Changing a minibinder against a putative bacterial tRNA methyltransferase

The target was a putative bacterial tRNA (cytidine(34)-2'-O)-methyltransferase, or possibly one domain of it.

Target sequence: MLHVALLEPQIAPNTGNIARLCAACGARLHLIGRLGFRLDERSLRRAGVDYWESVDLVRHADWGEFAQSIAPRRLLLFTAQGGTNYAEFAYRDEDCLVLGNESDGLPRGLLAEAGQIVLHIPMPTGKVRSLNLATAAGIAMYEALRQLRSVKTALS

Starting minibinder: QEVITDPKMLELFEKAMEDPSAENMKEFFIYVDEQNNEGKISDEELFEIFEFLFKSLIEKLNN

Predicted structure:
């Protein structure tokens, strides 16, 4: 099972889109810290999220609670620049893809900690460098699933 | 499929379905993101397109 974690997501439609992708592939969605929107049915429906009840969702009060609950799973920290190319990384079952929020990304202190796995999505020359959060999540999730399905296909 | 009506988007979708490599998938996602950013597709349309693509490819990966 793949895990996707959003640190303090601010925009409901982005989180809703990511939640729908998680539901489609059986990934667990983790929401960490303060959200920029409400998680009630009315607010989510207004944002176009009408399948919220089918999402495997866990909320965490802060990073510390999340990190303790997810251990010993690997945390793959996505950033706009630096780290390993996301497509050249070897994904494993139970990996957790961690994305920052729409305004700030992931904290520099977190990215700089020793032993962190930091990944990026290379952008084409001349393209807009700032991907929508849901777009970044979709690109990363698909590549992880593609690799994991290759392993599972060999076992089935 | 009525979800994808833009000819370039359909071309990129078909390329990703024929060869679902990291690069072909990234190219499709980025094109859709750019169309939304330019106002050519709504947030709701973006959501539907991404979900459609993801379900289609998960189905393909399971075969």
């Amino acid at each position: 099972m793949l895990h996707v974690a959003l640190l303090e997501p601010q925009i409901a439609p982005n989180t809703g889109n990511i939640a729908r992708l998680c539901a489609a592939c059986g990934a667990r969605l983790h929401l960490i810290g303060r959200l920029g929107f409400r998680l009630d049915e009315r607010s989510l429906r207004r944002a176009g999220v009408d399948y919220w009840e089918s999402v495997d969702l866990v909320r965490h009060a802060d990073w510390g609670e999340f990190a303790q609950s997810i251990a010993p799973r690997r945390l793959l920290l996505f950033t706009a620049q630096g780290g390993t190319n996301y497509a050249e990384f070897a994904y494993r079952d139970e990996d957790c893809l961690v994305l920052g929020n729409e305004s700030d990304g992931l904290p520099r202190g977190l990215l700089a900690e020793a032993g962190q796995i930091v990944l990026h999505i290379p952008m084409p020359t001349g393209k807009v460098r700032s991907l929508n959060l849901a777009t970044a999540a979709g690109i990363a999730m698909y590549e992880a699933l593609r690799q994991l399905r290759s392993v599972k296909t060999a076992l089935s | 499929q009525e979800v994808i009506t833009d000819p370039k988007m359909l071309e990129l979708f078909e390329k990703a379905m024929e060869d679902p490599s990291a690069e072909n998938m990234k190219e499709f996602f980025i094109y859709v993101d750019e169309q939304n950013n330019e106002g050519k597709i709504s947030d709701e349309e973006l959501f539907e397109i991404f979900e459609f693509l993801f379900k289609s490819l998960i189905e393909k990966l399971n075969n």

All structures came from modelling, and their effects on binding were predicted rather than measured.

The first variant carried P20→D + I58→K. Put simply, the pair was predicted to make the binder stick more tightly. In a binder loop, P20 had offered only a backbone hydrogen bond to the target's Y142. D20 hydrogen-bonded to and packed against the target's Y142 and R146, and formed a salt bridge with R149. In the binder's third helix, K58 lay against the target's C25, as isoleucine had. An acid beside arginines seemed the likelier source of the gain, though the changes were not separated. This variant became the parent, the best design so far and the basis for further changes.

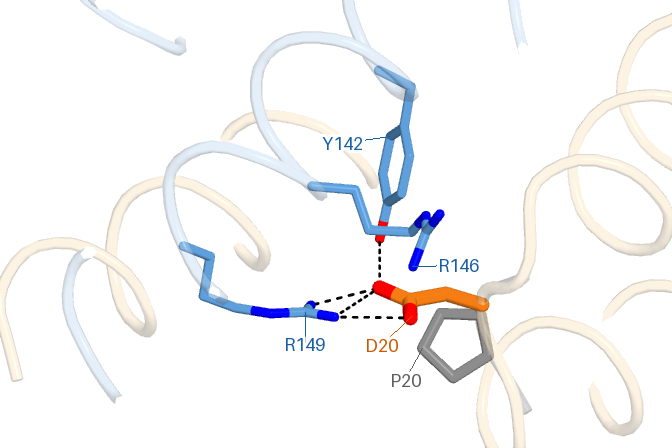
P20→D beside the target's Y142, R146 and R149, with the old side chain in gray, the new one in orange and target residues in blue. Only one of the repeated predictions is pictured each time, with dashes for its possible hydrogen bonds; the discussion ignores those that don't recur across predictions.

In this model, K26→M appeared to leave the binder worse at binding. From the second helix, K26 had packed against the target's Y86, I121 and I139 and hydrogen-bonded to the backbone of P122. Methionine touched Y86 and P122 but could not donate that bond, and the binder's A22 lost its backbone bond to the target's Y86. Lysine's long stem and polar tip probably both mattered. The parent stayed.

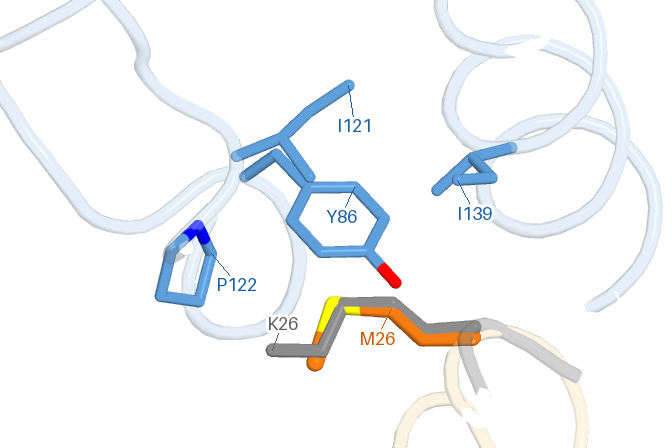
K26→M with the target's Y86, I121, P122 and I139.

The F54→Y variant was expected to bind more weakly than the parent. F54, in the third helix, had nestled among the target's L21, C25, G138, M141, Y142 and L145. Tyrosine reached only A24, C25 and Y142, suggesting that its added hydroxyl fitted poorly in this largely nonpolar pocket. The change was dropped.

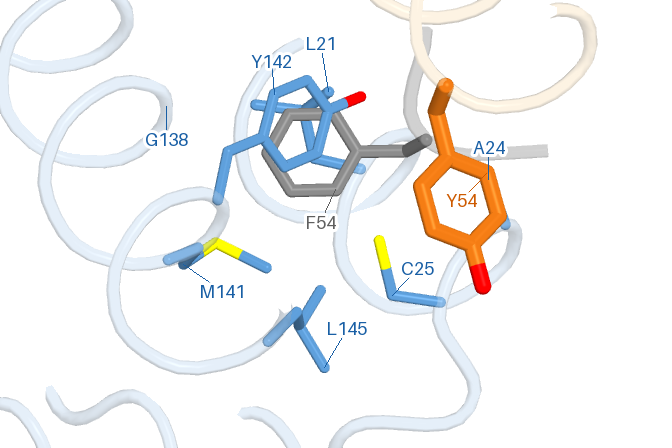
F54→Y with the target's L21, A24, C25, G138, M141, Y142 and L145.

Put simply, M25→V + E51→F + K58→Q left the predicted grip about as before. In the second helix, V25 kept methionine's contact with the target's Y142. In the third, F51 gave up glutamate's salt bridge to the target's R20 but packed against R20 and A24, while Q58 left C25 and only grazed A24. New packing may have offset the losses. None of these changes was kept.

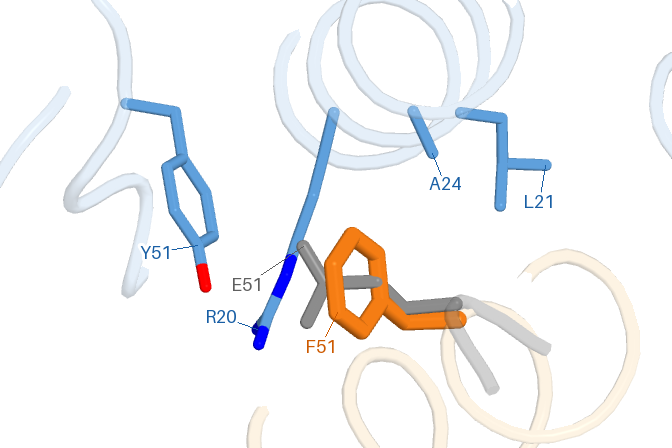
The binder's E51→F with the target's R20, L21, A24 and Y51.

In this model, F54→I appeared to weaken binding. The shorter, branched side chain touched only the target's A24 and C25, losing the ring's reach to M141, Y142 and L145. The binder's K58 also traded packing on the target's C25 for a backbone bond to A24. On this parent, being hydrophobic was apparently not enough, and F54 stayed.

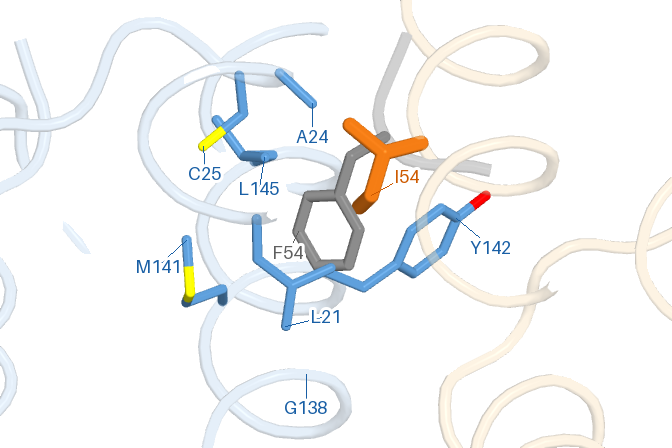
F54→I with the target's L21, A24, C25, G138, M141, Y142 and L145.

The E51→D + L57→N variant was expected to bind on par with the parent. Both changes lay in the third helix. The shorter D51 lost the salt bridge to the target's R20 and merely brushed L21 and A24. L57 had packed against the target's Y142, L145 and R149; asparagine kept Y142 and hydrogen-bonded to R149. Again the bridge from position 51 seemed dispensable, at least alongside other changes. The parent was retained.

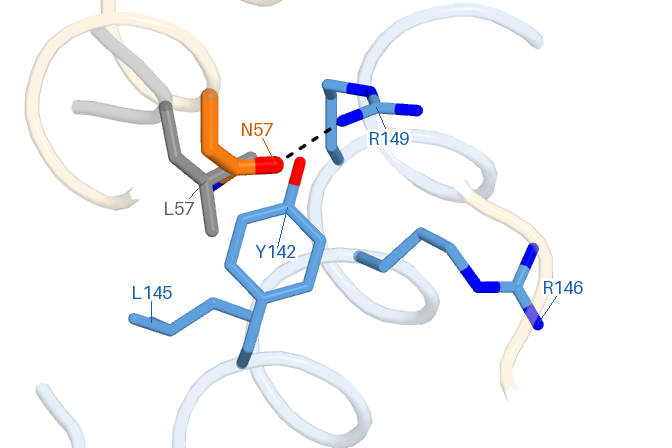
L57→N with the target's Y142, L145, R146 and R149.

Put simply, K26→E + E51→N was predicted to loosen the binder's hold. E26 packed against and hydrogen-bonded to the target's Y86, but lost I121, I139 and the P122 backbone bond, as an acid cannot normally donate to a carbonyl. N51 lost the bridge to the target's R20. Earlier variants pointed toward position 26 as the larger cost, without establishing it. Both changes were discarded.

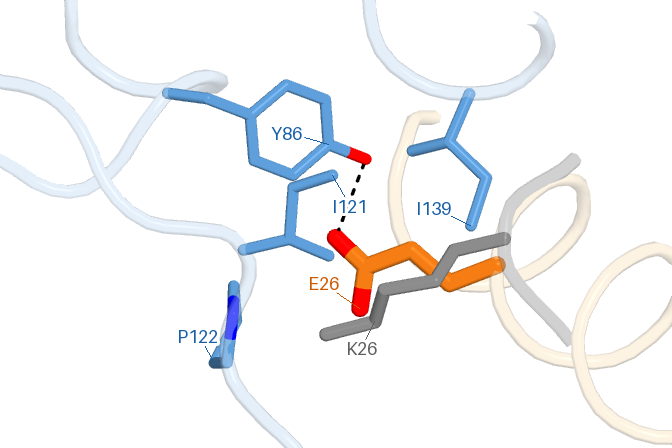
K26→E with the target's Y86, I121, P122 and I139.

In this model, F54→K + K55→R appeared to leave the binder far worse at binding. K54 abandoned the ring's pocket, instead touching the target's A24 and bonding to its backbone. Next door, K55 had only skimmed that alanine, and R55 made no lasting contact. The cost of burying a charge among nonpolar residues plausibly kept lysine out, although the arginine could have contributed to the decline. Neither was kept.

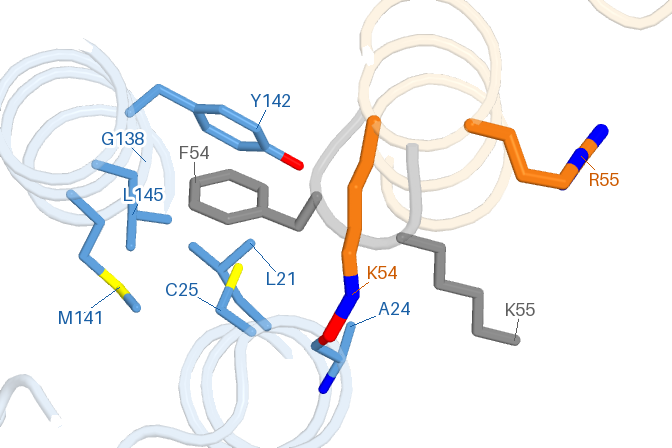
F54→K + K55→R with the target's L21, A24, C25, G138, M141, Y142 and L145.

The F29→N + K58→I variant was expected to bind far more weakly than the parent, and it docked in a different pose. F29, in the second helix, had covered the target's G138, I139 and Y142. N29 lay loosely near the target's N17, R20 and L21, while position 58 moved from C25 to I121 and I139. Because I58 had suited the original pose in the starting design, replacing the ring with a small polar group was the likelier cause. The parent stayed.

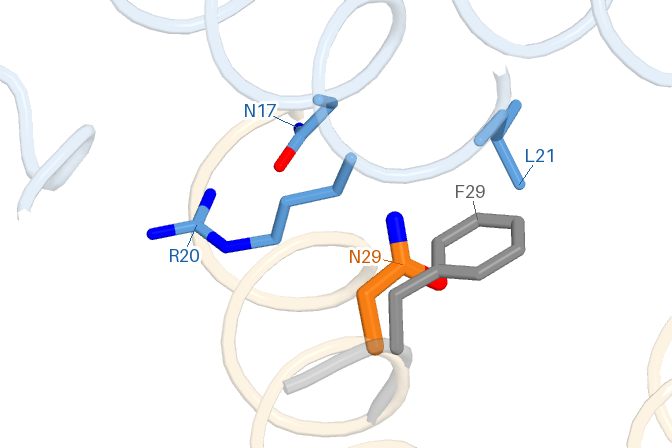
F29→N with the target's N17, R20 and L21, the old binder overlaid on the new pose.

Put simply, F47→M was predicted to make the binder stick more tightly. In the third helix, phenylalanine had rested on the target's N17 and R20; methionine kept both and also reached L21. The binder's D33 and N37 gained hydrogen bonds to the target's N132. Replacing the bulky ring may have let the binder settle more comfortably. This variant became the parent.

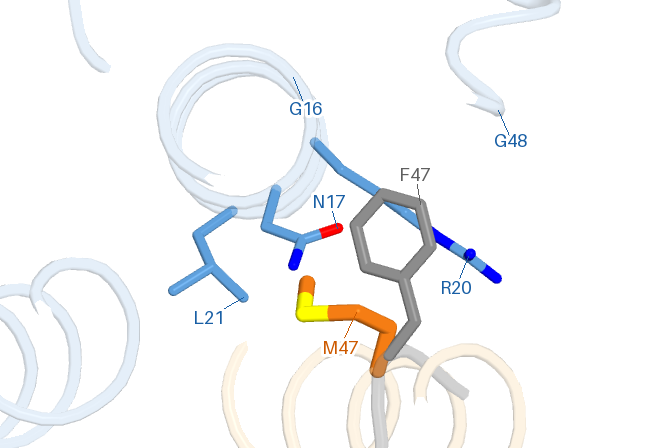
F47→M with the target's G16, N17, R20, L21 and G48.

In this model, N37→K + M47→G + K58→L appeared to improve binding. In the second helix, K37 exchanged asparagine's bond to the target's N132 for one to the backbone of S130. G47 hardly touched the target's N17 and R20, but the binder's nearby D43 now packed on the target's P13 and made a backbone bond to N17, perhaps because glycine left room. L58 offered the target's C25 a fully nonpolar partner. The gain came despite lost packing by the binder's K26 and F29, and no single change could be credited. All three entered the new parent.

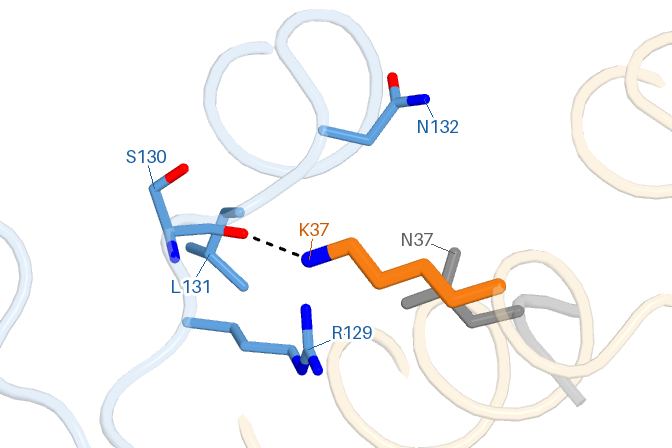
N37→K with the target's R129, S130, L131 and N132.

The F54→I variant of this new parent was expected to bind about as well as the parent itself. Isoleucine kept only the target's Y142 from the ring's pocket, and the binder's L58 lost the target's C25. The contacts did not explain why a change that had hurt earlier was now tolerated, a reminder that an effect can depend on the surrounding sequence. F54 was retained.

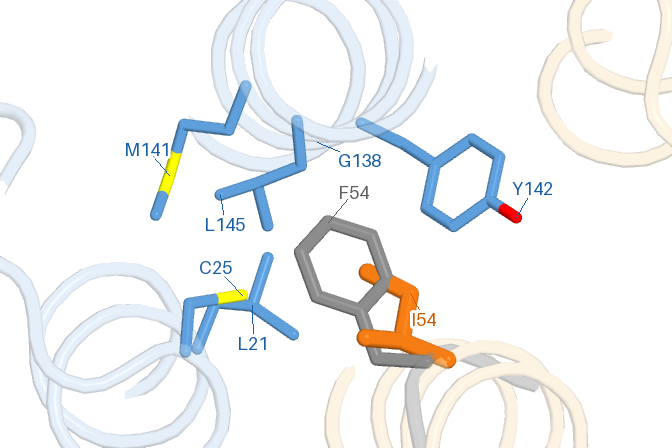
F54→I with the target's L21, C25, G138, M141, Y142 and L145.

Put simply, F29→L was predicted to make the binder stick less tightly. The ring had spanned the target's T135, G138 and I139, whereas leucine reached only I139. The binder's D20 also lost its hold on the target's Y142. Glycine's lack of a side chain leaves a shallow spot on a helix, which a broad ring probably covered better. The change was dropped.

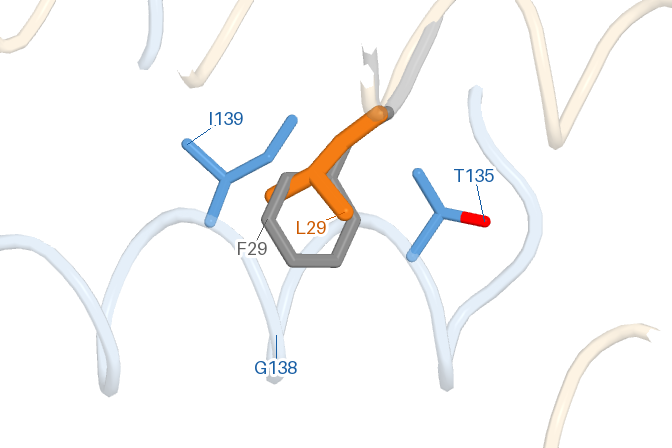
F29→L with the target's T135, G138 and I139.

In this model, S56→T appeared to leave the binder no better or worse at binding. Neither residue at this third-helix position made lasting contact with the target, so the extra methyl group presumably had little to act on. The parent kept S56.

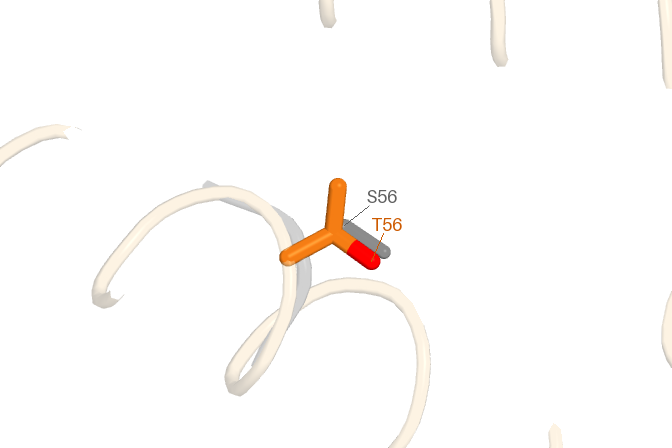
S56→T, with no target residue near enough to be drawn.

The D20→P + F29→L + L46→Q variant was expected to bind more weakly than the parent. P20 lost aspartate's contacts with the target's R146 and R149, leaving a backbone bond to Y142, and L29 again reached only I139. In the third helix, L46 had just brushed the target's N17, A134 and T135, while Q46 hydrogen-bonded to N132 and T135. Those bonds did not rescue the combination. Since F29→L had hurt by itself, the effects of the other changes remained unclear. None was kept.

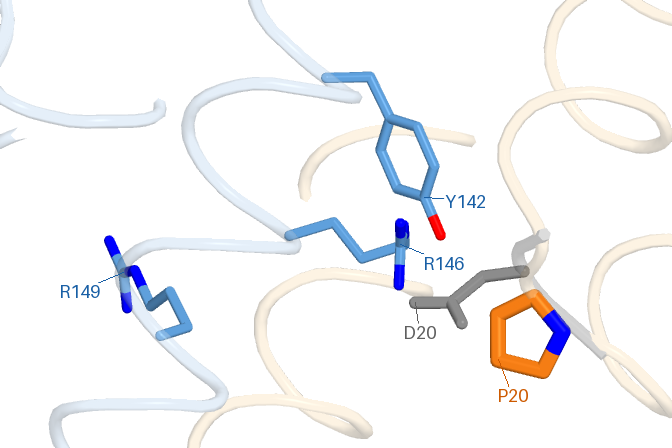
D20→P with the target's Y142, R146 and R149.

Put simply, F54→I + N62→D left the predicted grip about as before. I54 again touched only the target's Y142, and the binder's L58 again lost the target's C25. Near the end of the third helix, neither N62 nor D62 engaged the target steadily. The result echoed F54→I alone on this parent, suggesting that the added charge mattered little. The parent stayed.

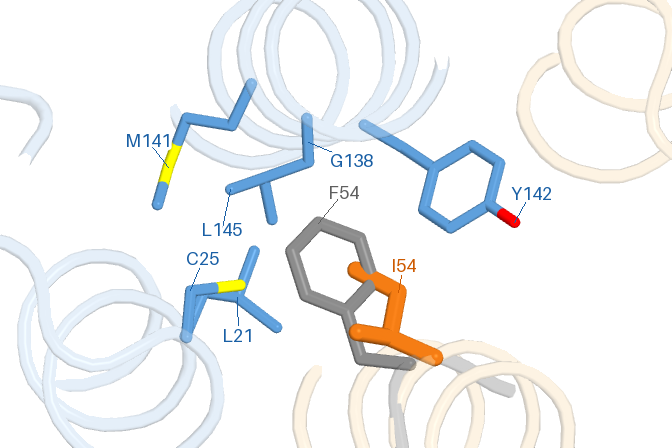
F54→I with the target's L21, C25, G138, M141, Y142 and L145.

The best design overall carried P20→D + N37→K + F47→G + I58→L relative to the start. It was predicted to bind far better than the starting design, and its interface was modelled with confidence.

Final sequence: QEVITDPKMLELFEKAMEDDSAENMKEFFIYVDEQNKEGKISDEELGEIFEFLFKSLLEKLNN

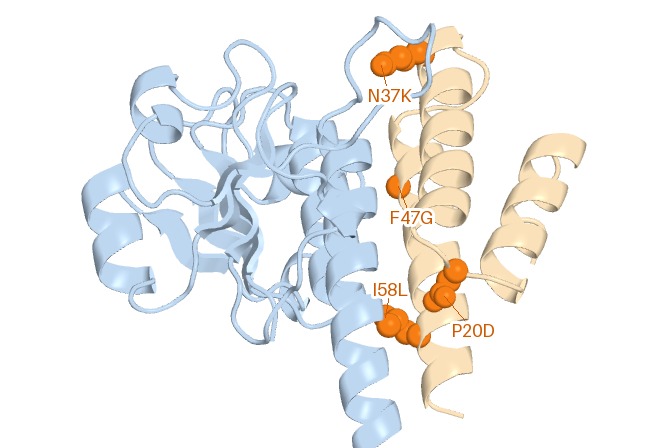
The final complex, with the target in pale blue, the binder in pale orange and side chains that differ from the start as orange spheres.

For this target, the predictions favored a nonpolar core with polar contacts around it. The binder's position 29 did best with phenylalanine over the target's T135, G138 and I139. At position 54, phenylalanine filled the pocket around the target's L21, C25, M141, Y142 and L145 most fully, and isoleucine was tolerated only on the later parent. Position 26 favored lysine, able to donate a hydrogen bond to the target's P122 backbone.

The predictions also favored, though only in combinations, an acid at binder position 20 facing the target's R146 and R149, lysine at 37 reaching the target's S130, and leucine at 58 against the target's C25. Position 47 did better with methionine than phenylalanine, and glycine there was part of a further gain. The binder's D33 and E34 met the target's T135 and K127 but were never varied, while positions 25, 51, 56, 57 and 62 appeared more forgiving. The modelled results argued against shrinking the ring at 29, placing a hydroxyl or charge in the pocket at 54, or giving up the lysine at 26.